The target is a cupin domain-containing protein from Burkholderia, possibly a single domain of a longer chain: MQIVDVLGIAGQIDVRYFNRVVARSGDQVVRMSVMTEPFGWHRHDNADEVFVGIDGTLVLEVLEGDAVACVRLQRGQLATVPRGTVHRTRPEGGRSVNLTVESADASTEWCDGPAT

Its site centers on the strand from Y17 to V21. The target offers nonpolar surface at I9, Y17, F18, F39 and W110, positive charge at R20, R24 and R31, and an acidic pair, E49 and E102.

The starting binder is a nanobody: EVQLVESGGGLVQPGGSLRLSCAASGFTFEFYEMSWVRQAPGKGLEWIGRIEFLDYTEYNPSLESLVTISRDNSKNTLYLQMNSLRAEDTATYYCARDLGGGAAGDLSFLDYWGQGTTVTVSS

Predicted starting complex, target first:
Amino acid sequence: MQIVDVLGIAGQIDVRYFNRVVARSGDQVVRMSVMTEPFGWHRHDNADEVFVGIDGTLVLEVLEGDAVACVRLQRGQLATVPRGTVHRTRPEGGRSVNLTVESADASTEWCDGPAT
Amino acid sequence: EVQLVESGGGLVQPGGSLRLSCAASGFTFEFYEMSWVRQAPGKGLEWIGRIEFLDYTEYNPSLESLVTISRDNSKNTLYLQMNSLRAEDTATYYCARDLGGGAAGDLSFLDYWGQGTTVTVSS
Repeated sequence: MQIVDVLGIAGQIDVRYFNRVVARSGDQVVRMSVMTEPFGWHRHDNADEVFVGIDGTLVLEVLEGDAVACVRLQRGQLATVPRGTVHRTRPEGGRSVNLTVESADASTEWCDGPAT
Repeated sequence: EVQLVESGGGLVQPGGSLRLSCAASGFTFEFYEMSWVRQAPGKGLEWIGRIEFLDYTEYNPSLESLVTISRDNSKNTLYLQMNSLRAEDTATYYCARDLGGGAAGDLSFLDYWGQGTTVTVSS
């Protein structure tokens, strides 16, 4: 059993975007992200993705038809992005820390964002 | 200053084996995922695989049976073991620090790269 100090790791990160595995459970992987810039529009056709807010505010943008829905995840809040859903993430206020949970074999397809 | 230095390349006969090393410095090595990438002469970049937390690995399916990635966090060193080498494995091999944002084969999240070490498979 190994303790992973997500906030301790995040406090040492000075790159624009940082992501790594922090745990595994069966075929699911838990990753952490630290970001100061947006992550691009994409989708996972074969996996749902759970986002968990850890520090700062993560803005989760989801493409619903022609519109973008925004969800703000603060510490202790979580949301699931269903498979096939085009989405991206960005920090609000300059920096965010979150976890994700998804299948270890999740594929990523980079997408165009909204038309306008 | 982040530095990655590959070594261990050279001439090897078909069917042979080779282990490449990548010495890392200037960052907390164990915090980051690490990838190997290769480029055959006249070809594009081909992602080989990555190593992550607890030394779990993910490989390019076309290379999975031929390669093994490992690392030694106490030595800040990443390794690529290659077996049953073929002429088509002739390439320059790079290690890269992986920011973890990409799926298998996505090179856009490799922020620092070594200079590469050349492997030639020829009789």

Numbering is sequential along each chain, with no antibody scheme. None of these binders was made or tested; all structures and binding effects are predictions. Each variant is compared with the reference, the best design so far, and its changes carry forward only if it becomes the new reference.

The first variant combines L54D in CDR2 with G102K in CDR3. L54 only grazes target Q2, and G102 has no steady partner. The result is a predicted gain and a new reference. D54 forms a salt bridge with target R24, while K102 pairs with target E49 and E102. Charge matching plausibly helps, though neither change is isolated and binder R50 now sits near target R31.

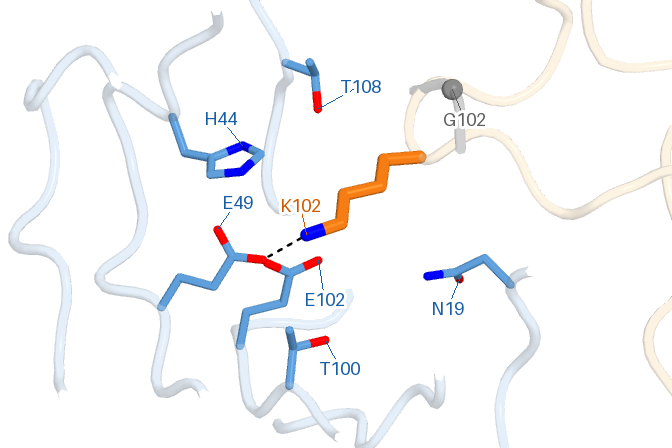
G102K near target E49 and E102, with the old side chain gray, the new one orange and target residues blue. Here and below, any dashes link polar atoms that lie close in one sampled model; the text counts only contacts that most of the models share.

Next come F53E and L99Y. F53 rests against target R20, V21 and V22; L99 touches target V15 and shares a backbone hydrogen bond with target N19. The calculation disfavors the pair. E53 forms a salt bridge with target R20 and Y99 meets target Y17, but the pose shifts. Losing the D54 bridge and the contact of binder F109 with target Y17 may outweigh those additions.

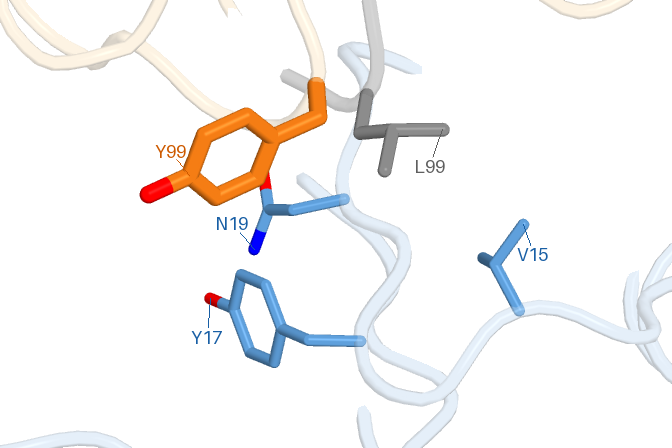
L99Y with target V15, Y17 and N19.

G100S and K102W replace a glycine that skims target Y17, N19 and R31, and the lysine at the acidic pair. The predicted loss is large. W102 lies against target N19, R31, F39 and T108, while S100 finds no steady partner. A bulky ring may suit this charged spot poorly, or the loop may need glycine's flexibility at 100.

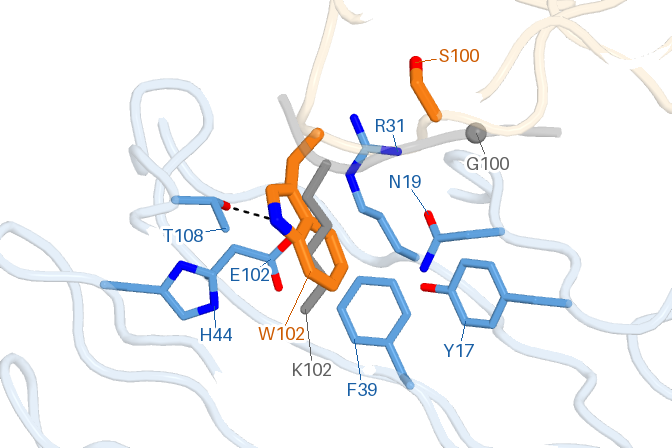
K102W and G100S with target N19, R31, F39 and T108.

F53Y adds a hydroxyl to the ring lying on target R20, V21 and V22. Predicted binding is essentially unchanged, so the reference stays. Y53 keeps those contacts and hydrogen bonds to the backbone of target V22, perhaps just repaying the cost of taking the hydroxyl out of water.

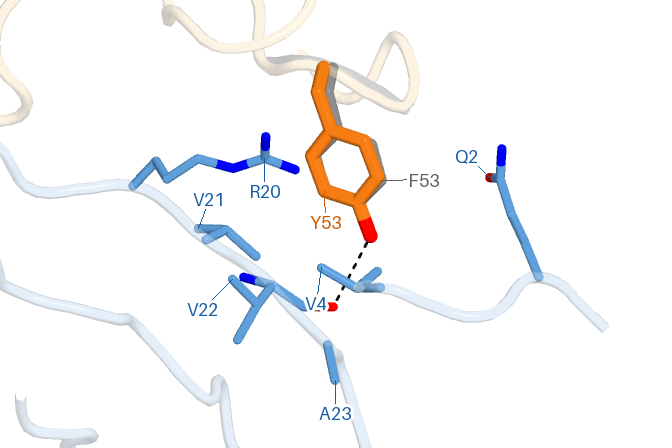
F53Y with target R20, V21 and V22.

Y32I and D106Y alter a CDR1 tyrosine resting on target F18 and a CDR3 aspartate brushing target W110. This is a far poorer predicted binder. No reliable pose emerges, so contacts cannot explain the loss or assign it to either change.

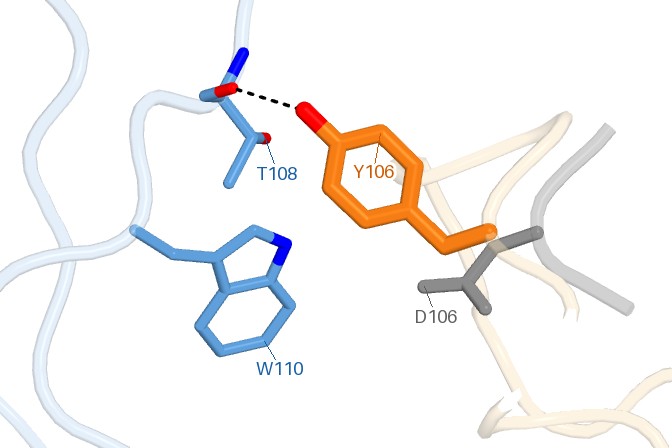
D106Y with target T108 and W110.

D54E and K102G change the residues bridging to target R24 and the acidic pair. The calculation finds little difference, and the reference stands. Neither new residue holds a steady contact, which suggests the bridges are worth less than they appear. Binder R50 also leaves the vicinity of target R31, and reduced repulsion may compensate.

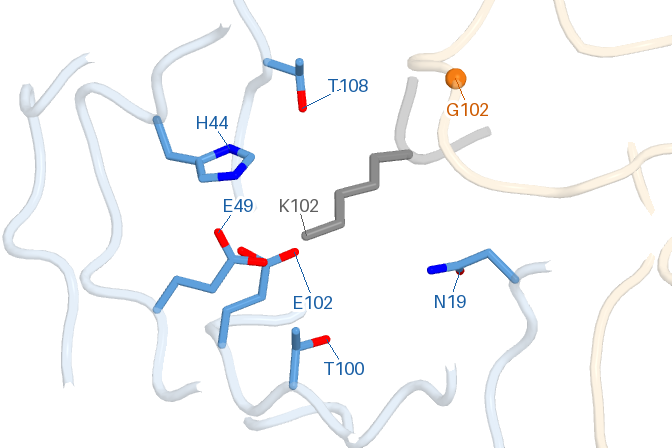
K102G with target E49 and E102.

E30K and Y32R put positive charges in CDR1, where E30 grazes target R20 and Y32 contacts target F18. The combination is computed to be strongly unfavorable. Without a dependable pose, lost aromatic packing and repulsion from the target's arginines remain guesses.

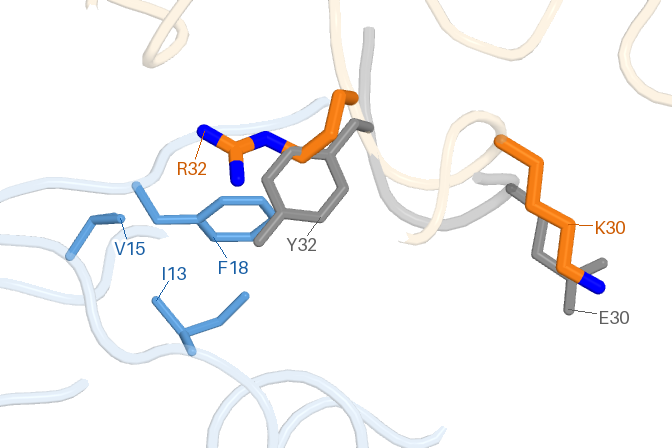
Y32R and E30K with target I13, V15 and F18.

L99V shortens the CDR3 residue that touches target V15 and bonds to target N19. The predicted effect is neutral, and leucine stays. Valine loses the side-chain contact but keeps the backbone hydrogen bond, probably the more important interaction here.

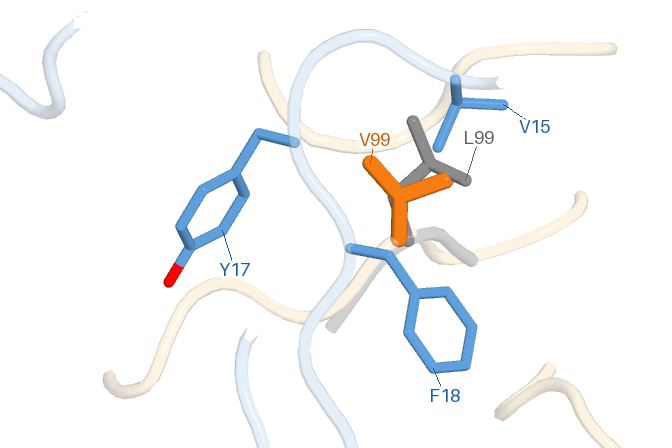
L99V with target V15, Y17 and F18.

F53W enlarges the ring against target R20, V21 and V22. The variant is computed to be level with the reference and is not kept. W53 touches target V4 and R20 and bonds to the backbone of target V21, while binder E33 loses its own bond there, apparently an even trade.

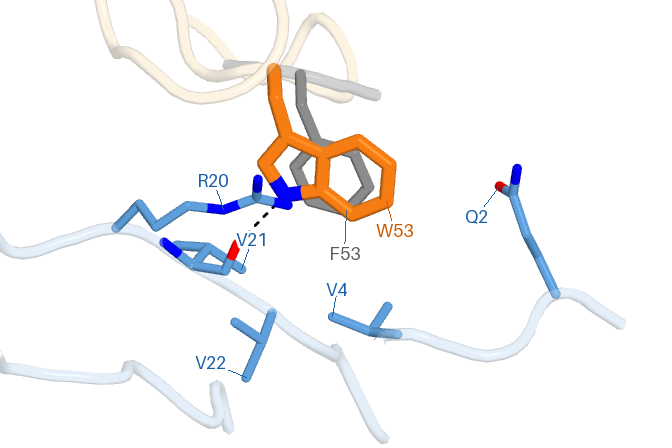
F53W with target V4, R20 and V21.

A103P changes a CDR3 alanine in marginal contact with target T108. It is favored by the calculation and joins the reference. Proline settles against that threonine, and the neighboring K102 backbone hydrogen bonds to it too. K102 also meets target R31, and binder Y32 reaches target I13. Proline's restricted backbone may hold the loop in a suitable shape.

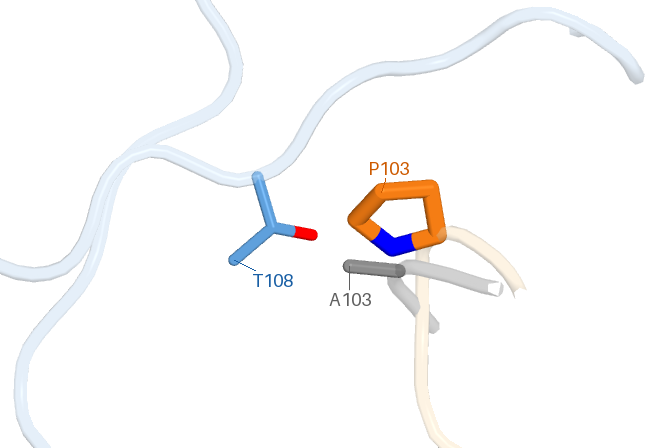
A103P with target T108.

Y32I now comes with R97G. Y32 lies against target I13 and F18, while R97 in CDR3 hardly reaches target V15. A large predicted loss follows. There is no trustworthy pose to interpret, although every variant lacking Y32 so far has fared this way.

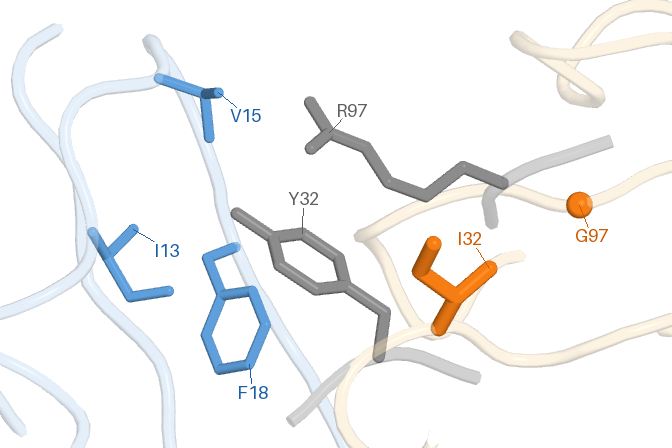
Y32I and R97G with target I13, V15 and F18.

Y32L alone replaces the ring on target I13 and F18 with a branched aliphatic chain. The calculation strongly disfavors it. Leucine still touches target F18 but not I13. With the position isolated, hydrophobicity alone looks insufficient, and tyrosine's shape or aromatic character probably matters.

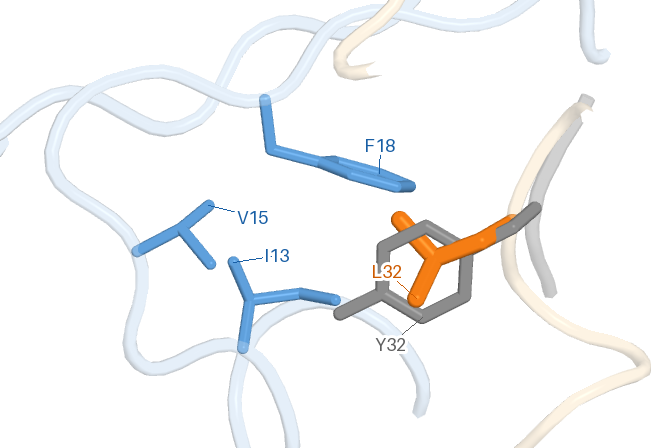
Y32L with target I13, V15 and F18.

E33L removes a CDR1 glutamate that contacts target R20, bonds to the backbone of target V21 and pairs with target R31. The variant is a better predicted binder and becomes the reference. L33 keeps only the packing. Binder E52 takes over the backbone bond, giving up its bridge to target R24. Leucine may cover the nonpolar stem of target R20 without the cost of burying a charge.

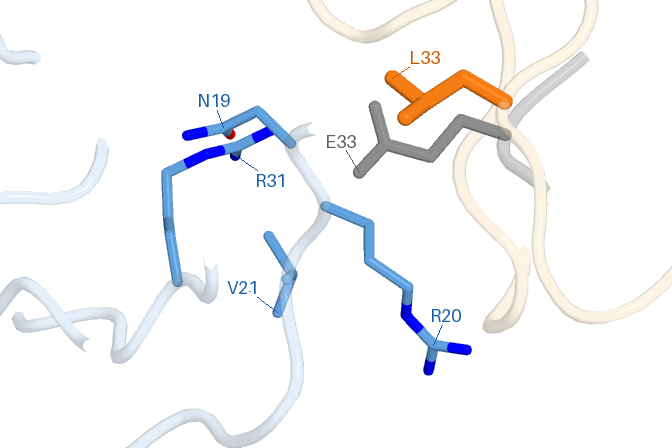
E33L with target R20, V21 and R31.

F31Y and D111I change a CDR1 ring lying on target I9 and Q12 and a CDR3 aspartate skimming target V15. Together they give a predicted loss. Y31 adds a hydrogen bond to target Q12 and I111 contacts target V15, but K102 loses a backbone bond to target W110 and F109 leaves target Y17. Rearrangement of CDR3 may be the cost.

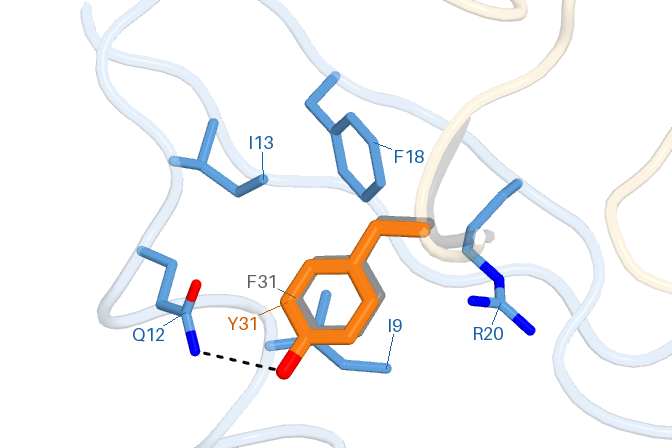
F31Y with target I9 and Q12.

F53V trims the side chain on target R20 and V21, while D106L replaces an aspartate with no steady contact. This is computed to be favorable, and both changes enter the reference. V53 still touches target R20, binder L106 and F109 both meet target W110, and binder R50 moves away from target R31. Covering the tryptophan is a plausible benefit, though the credit cannot be divided.

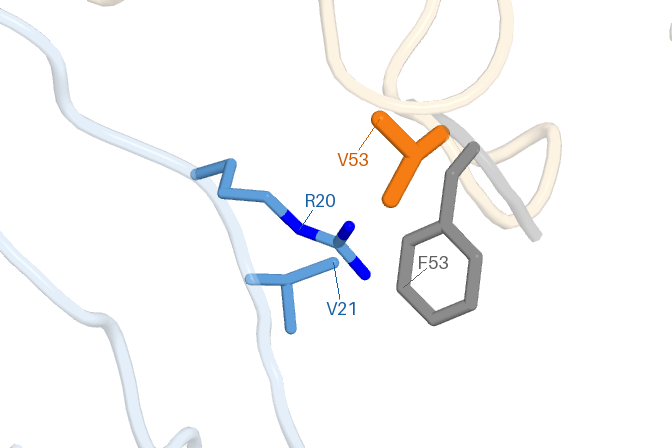
F53V with target R20 and V21.

K102R is paired with F109M. K102 engages the acidic pair and target T108 and W110; F109 sits against target Y17, F39 and W110. The outcome is a poorer predicted binder. R102 keeps only the bridge to target E102 and presses against the like-charged target R31, while M109 misses target W110. Either could account for the loss.

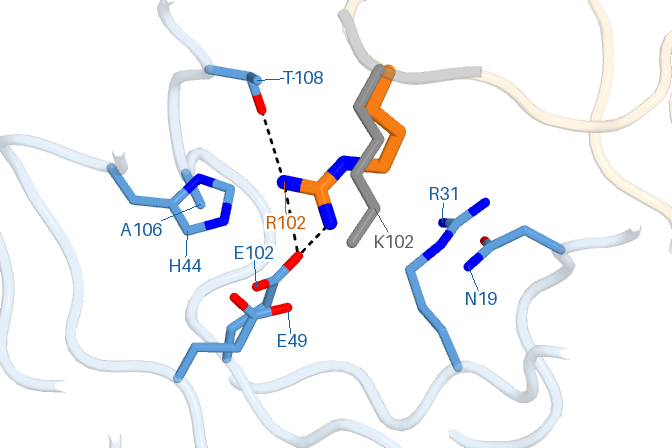
K102R with target R31, E49 and E102.

P103A restores alanine where proline rests on target T108. The reversal is disfavored by the calculation. That contact fades, and binder K102 loses its bridge to target E102 and its backbone bond to target W110, supporting the idea that proline positions its neighbor.

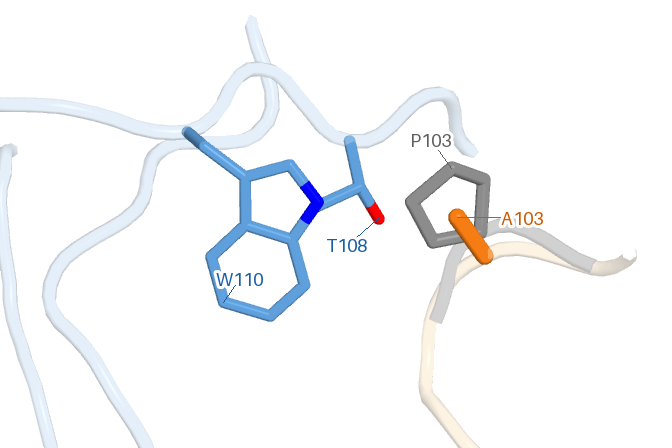
P103A with target T108 and W110.

The best design overall carries E33L, F53V, L54D, G102K, A103P and D106L. It is a far better predicted binder than the start, with a confidently modelled interface: EVQLVESGGGLVQPGGSLRLSCAASGFTFEFYLMSWVRQAPGKGLEWIGRIEVDDYTEYNPSLESLVTISRDNSKNTLYLQMNSLRAEDTATYYCARDLGGKPAGLLSFLDYWGQGTTVTVSS

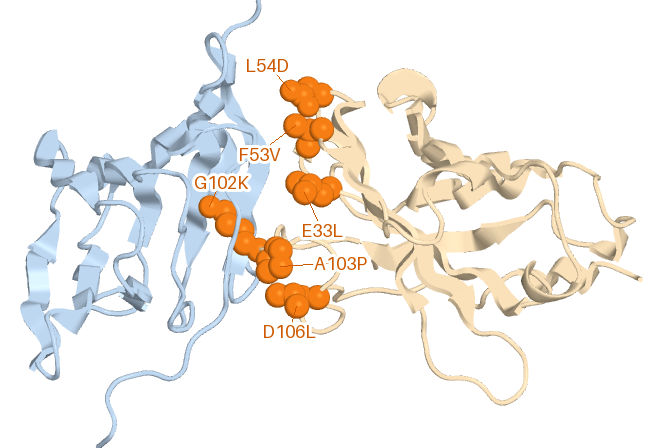
The final complex, with the target pale blue, the binder pale orange and side chains that differ from the start as orange spheres.

Against this target, the predictions favor aromatic packing from CDR1, with F31 on target I9 and Q12 and especially Y32 on target F18. At binder position 33, they prefer leucine to glutamate against target R20. In CDR2, E52 pairs with target R31, and D54 and Y56 meet target R24. Position 53 accommodates valine and gains nothing from rings larger than phenylalanine.

In CDR3, the favored arrangement has the backbone of leucine or valine 99 bonded to target N19, P103 on target T108, L106 on target W110, and F109 among the target's aromatics. Lysine at 102 fits the acidic pair, although its bridges look dispensable in one variant. The predictions argue most clearly against replacing Y32 or P103 and, from paired changes only, against tryptophan or arginine at 102, glutamate at 53 and methionine at 109. An added hydrogen bond or salt bridge is not by itself a reason to expect tighter binding.